Client: A histidine on one of the target's helices meets two binder phenylalanines, one by its side chain and one by its backbone. The target is a ParB/Srx family N-terminal domain-containing protein from Bacillaceae.

Target sequence: MAFDYTNLKEYSLDIDELRNYFYKHYRLNFKYFDQWIDGWIKVFKNAEKDTAIQINNLKKTGFPDFEVYRQNVHFGRVTFKFNFIIEGAKDYVKNSNIKQKKIKANQFSEQIKWSKESGTTTHDINNPIFLTTLPMEDYMYVVIDGNHRLTKLLAKGATEVSCIDIHPMEIINHNILMFTIDKAIYAFMVEHKAFQQHLNLNIHPHEALFNSSNINNAFKKMNVG

Starting minibinder: MKYSKEIQKIINERLKNEENFDKLAEFLRKQYGDEAEKIIKAIKKKVEKGEEFTEEELYYIFY

Predicted starting complex, target first:
Amino acid sequence: MAFDYTNLKEYSLDIDELRNYFYKHYRLNFKYFDQWIDGWIKVFKNAEKDTAIQINNLKKTGFPDFEVYRQNVHFGRVTFKFNFIIEGAKDYVKNSNIKQKKIKANQFSEQIKWSKESGTTTHDINNPIFLTTLPMEDYMYVVIDGNHRLTKLLAKGATEVSCIDIHPMEIINHNILMFTIDKAIYAFMVEHKAFQQHLNLNIHPHEALFNSSNINNAFKKMNVG
Amino acid sequence: MKYSKEIQKIINERLKNEENFDKLAEFLRKQYGDEAEKIIKAIKKKVEKGEEFTEEELYYIFY
Repeated sequence: MAFDYTNLKEYSLDIDELRNYFYKHYRLNFKYFDQWIDGWIKVFKNAEKDTAIQINNLKKTGFPDFEVYRQNVHFGRVTFKFNFIIEGAKDYVKNSNIKQKKIKANQFSEQIKWSKESGTTTHDINNPIFLTTLPMEDYMYVVIDGNHRLTKLLAKGATEVSCIDIHPMEIINHNILMFTIDKAIYAFMVEHKAFQQHLNLNIHPHEALFNSSNINNAFKKMNVG
Repeated sequence: MKYSKEIQKIINERLKNEENFDKLAEFLRKQYGDEAEKIIKAIKKKVEKGEEFTEEELYYIFY
């Protein structure tokens, strides 16, 4: 189904409420935690401004006819909707050497979030199931394309599912997320999980970990950080 | 992701510690499975020679 921009509301996040939520619920045992959260909030504020420009330009130039998968994420009272551009994901896969892999069906009841869908028209039933990292609630991954095919495969008792797992860096660096704010929130969620894991391992000095943060590198063109 | 030469040296020195390297290797195996062995070998080689890591290697060192 084509994305309907005529009903798109302008993005407006309660940044102060979001900051309070992350400070409490995304807490890390990290020497630079305060600077890290403040850095991300600055990234979000700048991304929100850039997103408003993107939306305004779309209103003026017209809306492209491409399919978007929307994934909700809840940060307390703040609800955020990711806009994954399916054609962007397909273009990336077509132009890359990424290989399909078999994923055990039971992962879709554990670590992989997906949506049961029936009766949905798709472009090509032979397309692989696309998923990517999105650490939210009890999940590590989300299906961004192929929920209808996945529904049918699981209903038929498939024990394995052919998937393409798109790396988070590629999600950020290609036109797979529609808006700058989508990329910023996505990058934060991926980085939080990675930092949580590496802090638990206690391998890296905190200075090195902080300098690896996307607040320092990933959004240079958006005047963030 | 880019790092200063000083940060690259700190990471390299920290990973020279066998316990630290083994922790990283075990993490990568758990996270990425058998695919991790190629990148683990590449990181180990760079640590032994004191060489700077590529952008891909740094990603796996921190993510």

Consultant: That is target His198, and its partners are binder Phe27 and Phe62. Every structure and outcome here is a prediction, with no measured affinity behind it.

Client: What comes of Lys23Arg with Phe27Trp, both in the binder's second helix?

Consultant: The pair underperforms the starting design in silico. Originally, Lys23 rests against target Ile203, and Phe27 against target Gln197, His198 and Leu201. Larger side chains may crowd this surface, but the variant has no dependable pose to confirm that.

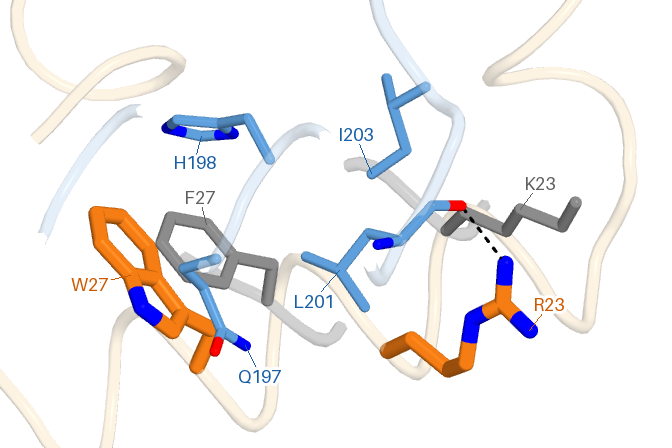
Lys23Arg and Phe27Trp, old side chains gray and new ones orange, with target Gln197, His198, Leu201 and Ile203 in blue. The close-ups each come from a single predicted structure, whose polar contacts are dashed; the description keeps to bonds found in a majority of the models.

Client: And Phe62Tyr, in the fourth helix?

Consultant: It also underperforms in silico. The Phe62 ring sits among target His204, Ala208, Leu209 and Ser212. Tyrosine adds only a hydroxyl, yet the binder can no longer be placed reliably, suggesting a snug site that suits a nonpolar ring.

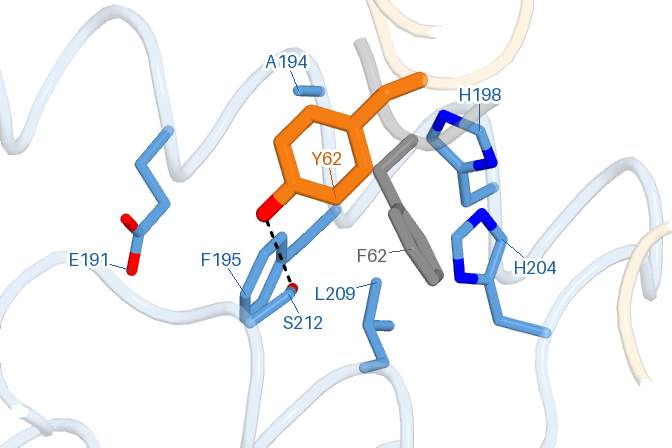
Phe62Tyr among target His198, His204, Leu209 and Ser212.

Client: What about Phe27Leu alone?

Consultant: This step underperforms in silico, leaving the starting design as the incumbent. Leucine stays hydrophobic but may not cover target Gln197, His198 and Leu201 as a flat ring does. Its own contacts are uncertain.

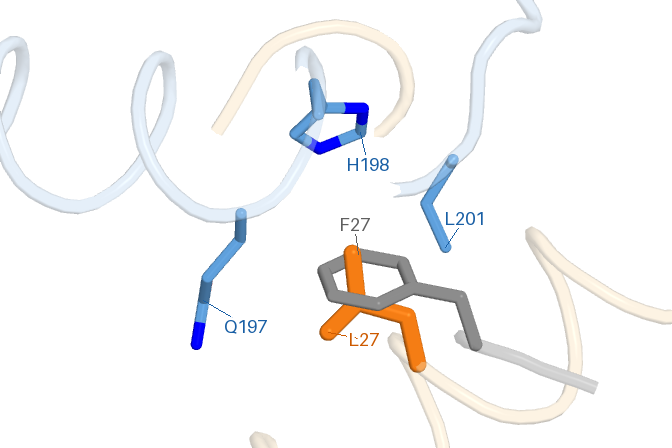
Phe27Leu beside target Gln197, His198 and Leu201.

Client: Suppose Tyr3Phe, in the binder's opening loop, accompanies Phe62Tyr.

Consultant: In silico, the combination underperforms. Tyr3 lies against target Asn211 and Ser212 in the incumbent, while the variant finds no convincing arrangement. Since Phe62Tyr loses ground alone, this says little about position 3.

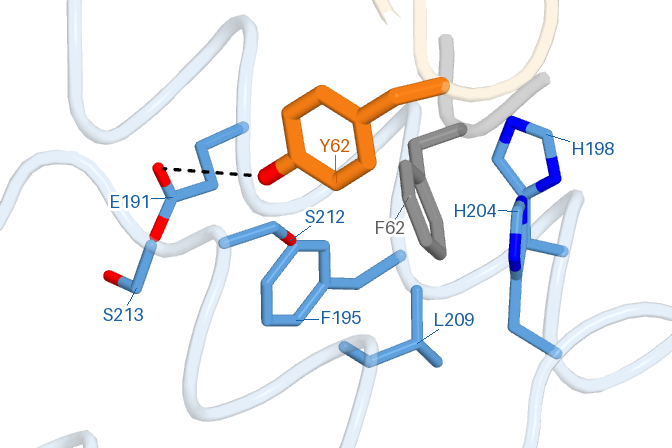
Phe62Tyr with target Phe195, His198, Leu209 and Ser212.

Client: How do Arg14Asn, in the first helix, and Gln31Glu, in the second, fare?

Consultant: They outperform the incumbent in silico, and both are carried forward. The shorter Asn14 gives up arginine's hydrogen bond to the backbone of target Asn202, but keeps the one to Ile203 and still touches Pro205. Gln31 only grazes the target, whereas the negatively charged Glu31 forms a salt bridge with its Lys193 and a hydrogen bond with its Gln197.

Elsewhere, binder Tyr3 and Lys23 gain hydrogen bonds to the backbones of target Ser212 and Leu201, respectively, and binder Tyr32 reaches target His167. Neither replacement can be credited separately.

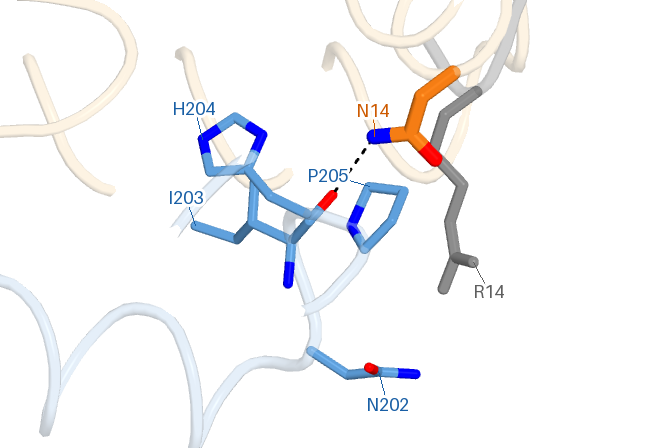
Arg14Asn alongside target Asn202, Ile203, His204 and Pro205.

Client: On that design, what does Phe27Arg with Phe62Tyr do?

Consultant: It underperforms by a wide margin in silico, with no trustworthy pose. A flexible, charged chain replaces the ring against target Gln197 and His198, which may compound the trouble with tyrosine at 62.

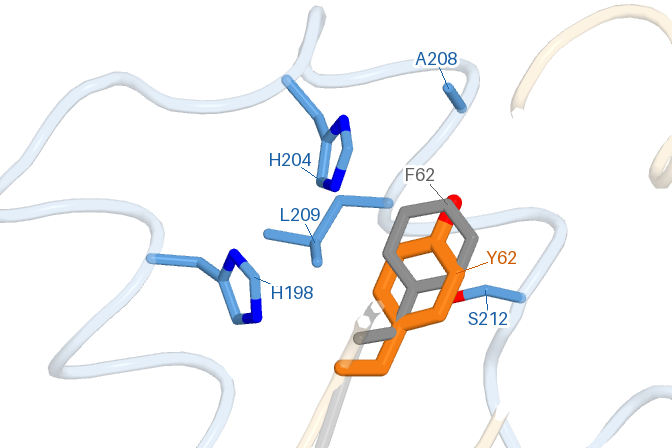
Phe62Tyr near target His198, His204, Ala208, Leu209 and Ser212.

Client: And Leu15Glu, in the first helix, with Phe62His?

Consultant: That variant heavily underperforms in silico. Leu15 merely brushes target His204, while Phe62 is well enclosed, so the smaller, more polar histidine is the likelier cause. Without a reliable structure, though, the new charge at 15 remains a suspect too.

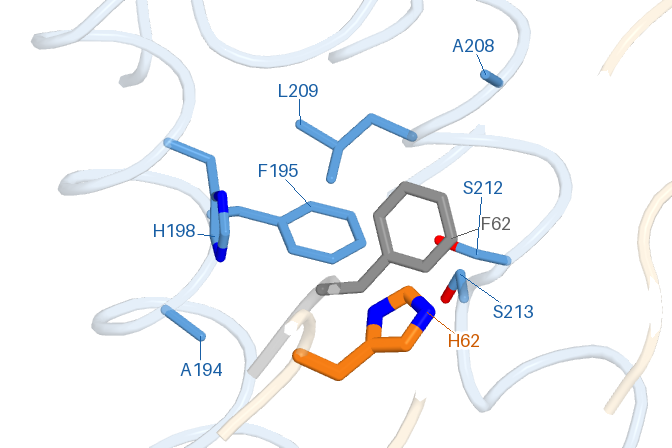
Phe62His amid target Phe195, His198, Leu209 and Ser212.

Client: What if Phe27Arg is paired with Phe62Leu?

Consultant: The design underperforms severely in silico. Both rings flanking target His198 are gone, and no clear binding mode emerges. The loss cannot be divided between the two replacements.

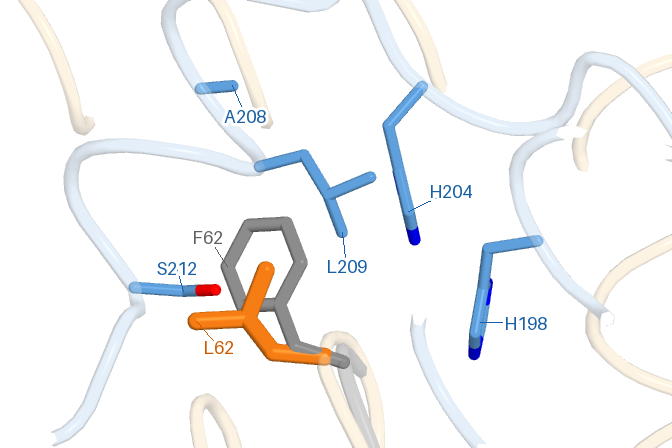
Phe62Leu, overlaid on the earlier design's pose, with target His198, His204, Ala208, Leu209 and Ser212.

Client: What about Tyr3Leu with Ile7Asp, in the opening loop and first helix?

Consultant: This pair outperforms in silico and joins the incumbent. Leu3 stays against target Asn211 and Ser212, though tyrosine's hydrogen bond disappears. Ile7 touches target Glu207 and Asn211; Asp7 leaves the glutamate and hydrogen-bonds to Asn211, plausibly because a carboxylate suits that amide.

Binder Ile11 also meets target Ala208, and the backbone of binder Lys2 bonds to target Asn217. The gain comes despite the binder losing its Glu31 salt bridge and Tyr32 contact, so neither seems indispensable.

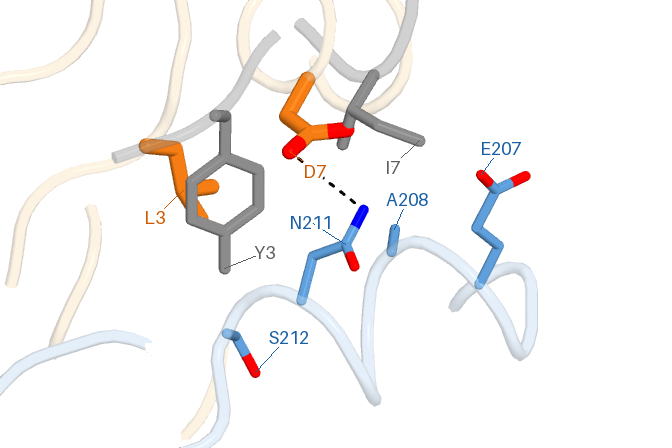
Tyr3Leu and Ile7Asp beside target Glu207, Ala208, Asn211 and Ser212.

Client: How does Phe62Leu do with Tyr63Phe, at the binder's C-terminus?

Consultant: It underperforms sharply in silico. Leu62 still touches target His204 and Ser212, but loses Ala208, Leu209 and the backbone hydrogen bond to His198, as if too small for the site. Lacking a hydroxyl, Phe63 forfeits hydrogen bonds to target Glu191 and Asn214, and it trades contact with Val190 for Phe195.

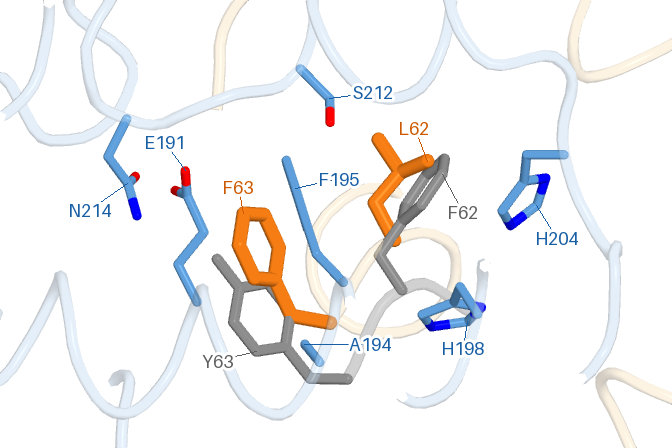
Phe62Leu and Tyr63Phe with target Glu191, Phe195, His198, His204 and Ser212.

Client: And Tyr63Phe with Lys23Asp?

Consultant: That roughly ties in silico, so the incumbent stays. Asp23 touches target Ile203 but lacks lysine's hydrogen bond to the backbone of target Leu201, and Phe63 shifts as before. This points to Phe62Leu as the main cost in the previous step, unless Asp23 is compensating here.

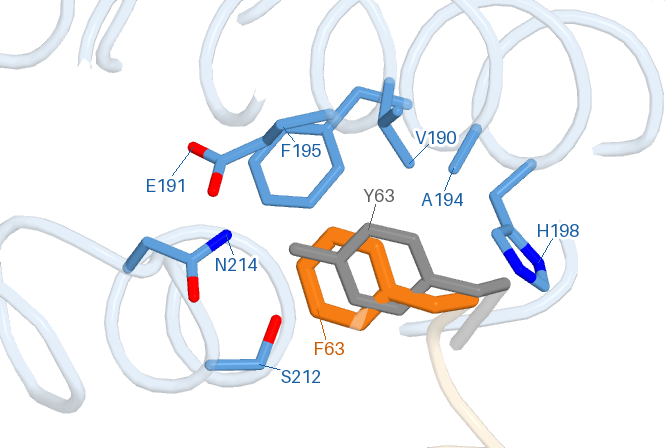
Tyr63Phe among target Val190, Glu191, Ala194, Phe195 and Asn214.

Client: What follows from Ile11Leu and Ile61Thr, in the first and fourth helices?

Consultant: Together they greatly underperform in silico, and the binder's placement becomes doubtful. In the incumbent, Ile11 leans on target Ala208, and Ile61 bonds through its backbone to target His204. Threonine could keep that bond, so the contacts don't explain such a drop. Disturbed packing within the binder is one possibility.

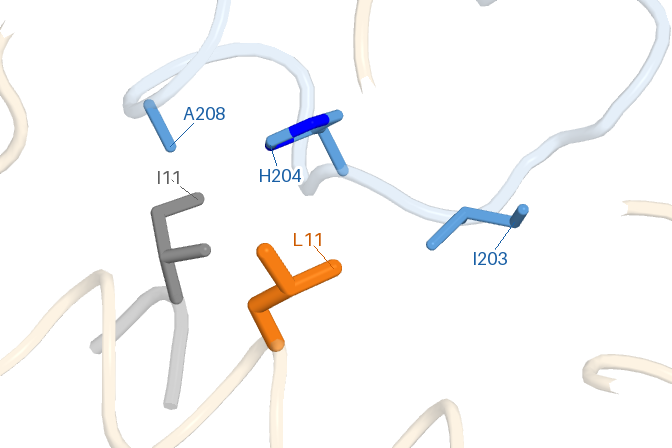
Ile11Leu near target Ile203, His204 and Ala208.

Client: And Tyr59Met alone, in the fourth helix?

Consultant: It outperforms the incumbent in silico and is kept. Both side chains touch target His167 and Met169, but methionine reaches Glu170 instead of Pro168. Its flexible chain may follow this surface better than a rigid ring.

Binder Tyr32 gains a hydrogen bond to target His167, while binder Tyr63 and Ile11 pick up target Met169 and His204, respectively. The Lys2 bond lapses, as does binder Phe27's contact with target Leu201.

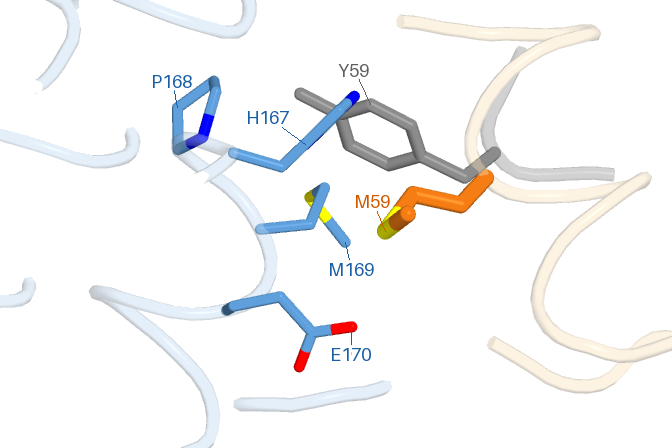
Tyr59Met against target His167, Pro168, Met169 and Glu170.

Client: With Met59 in place, how do Lys23Asp and Tyr63Phe compare?

Consultant: Now they underperform in silico. The hydrogen bonds to target Leu201, Glu191 and Asn214 vanish again. Lys23 already touches target Ile203 in this incumbent, so aspartate adds nothing there, although that may not fully explain the difference. A pair that is neutral in one design can be costly in another.

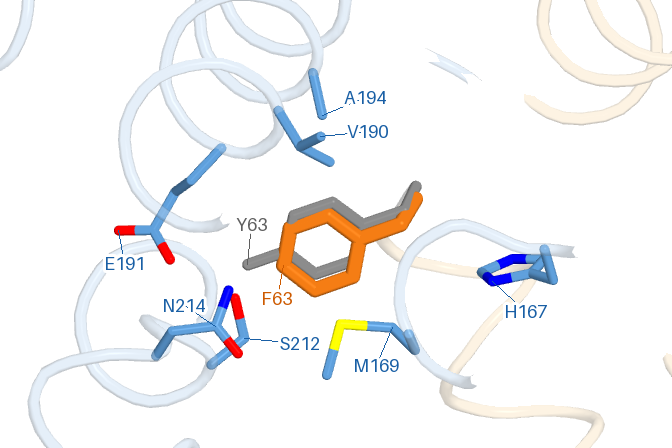
Tyr63Phe with target Met169, Val190, Glu191, Ala194 and Asn214.

Client: What about Met59Gln with Tyr63Trp?

Consultant: In silico, this step underperforms. The more polar Gln59 retains only target Met169. Trp63 spreads farther, reaching target His167, Pro168, Ile172 and Ala187, but loses the hydrogen bonds to Glu191 and Asn214. Broader contact and new backbone bonds from binder Lys2 and Ile61 apparently fail to compensate, and either replacement could be responsible.

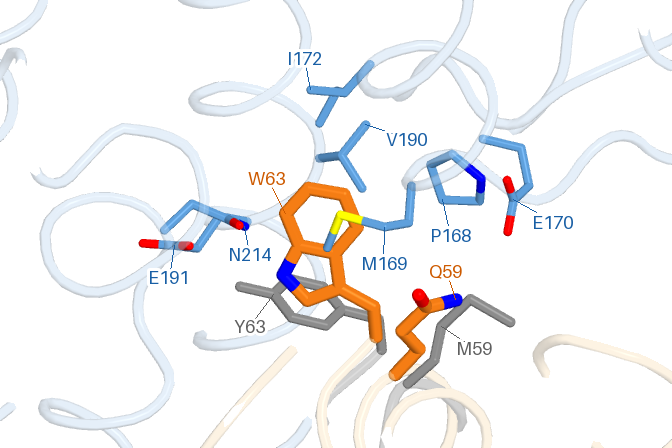
Met59Gln and Tyr63Trp beside target Pro168, Met169, Glu170, Ile172, Glu191 and Asn214.

Client: Which design is best overall?

Consultant: The one carrying Tyr3Leu, Ile7Asp, Arg14Asn, Gln31Glu and Tyr59Met. It far outperforms the start in silico, and its interface is predicted with confidence.

Final sequence: MKLSKEDQKIINENLKNEENFDKLAEFLRKEYGDEAEKIIKAIKKKVEKGEEFTEEELMYIFY

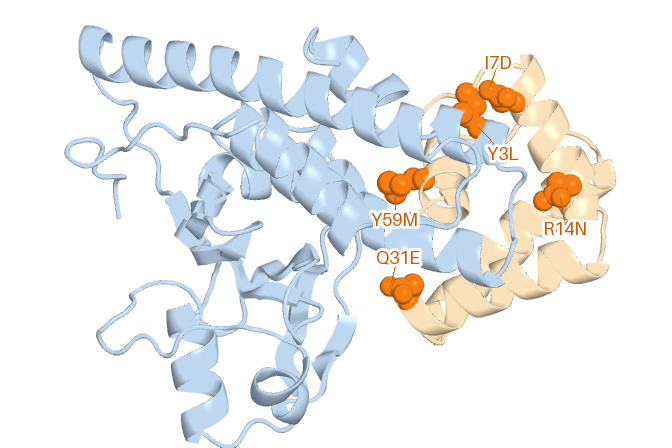
The whole final complex, target pale blue and binder pale orange, with side chains that differ from the start as orange spheres.

Client: So what does this target want from a binder?

Consultant: The predictions favor phenylalanines at binder positions 27 and 62, flanking target His198, with the latter also against His204, Leu209 and Ser212. They favor flexible methionine at 59, over target His167 to Glu170, and more tentatively tyrosine at 63, bonding to target Glu191 and Asn214.

Around these, they support Leu3 with Asp7 beside target Asn211, and Asn14 with Glu31, bonding to target Ile203 and Gln197, although that evidence comes only from pairs.

For predicted binding, avoid tyrosine at 62 and leucine at 27; every other replacement tried at those positions also belongs to a losing design. Keeping binder Ile11, Lys23 and Ile61 is prudent, though none is tested alone.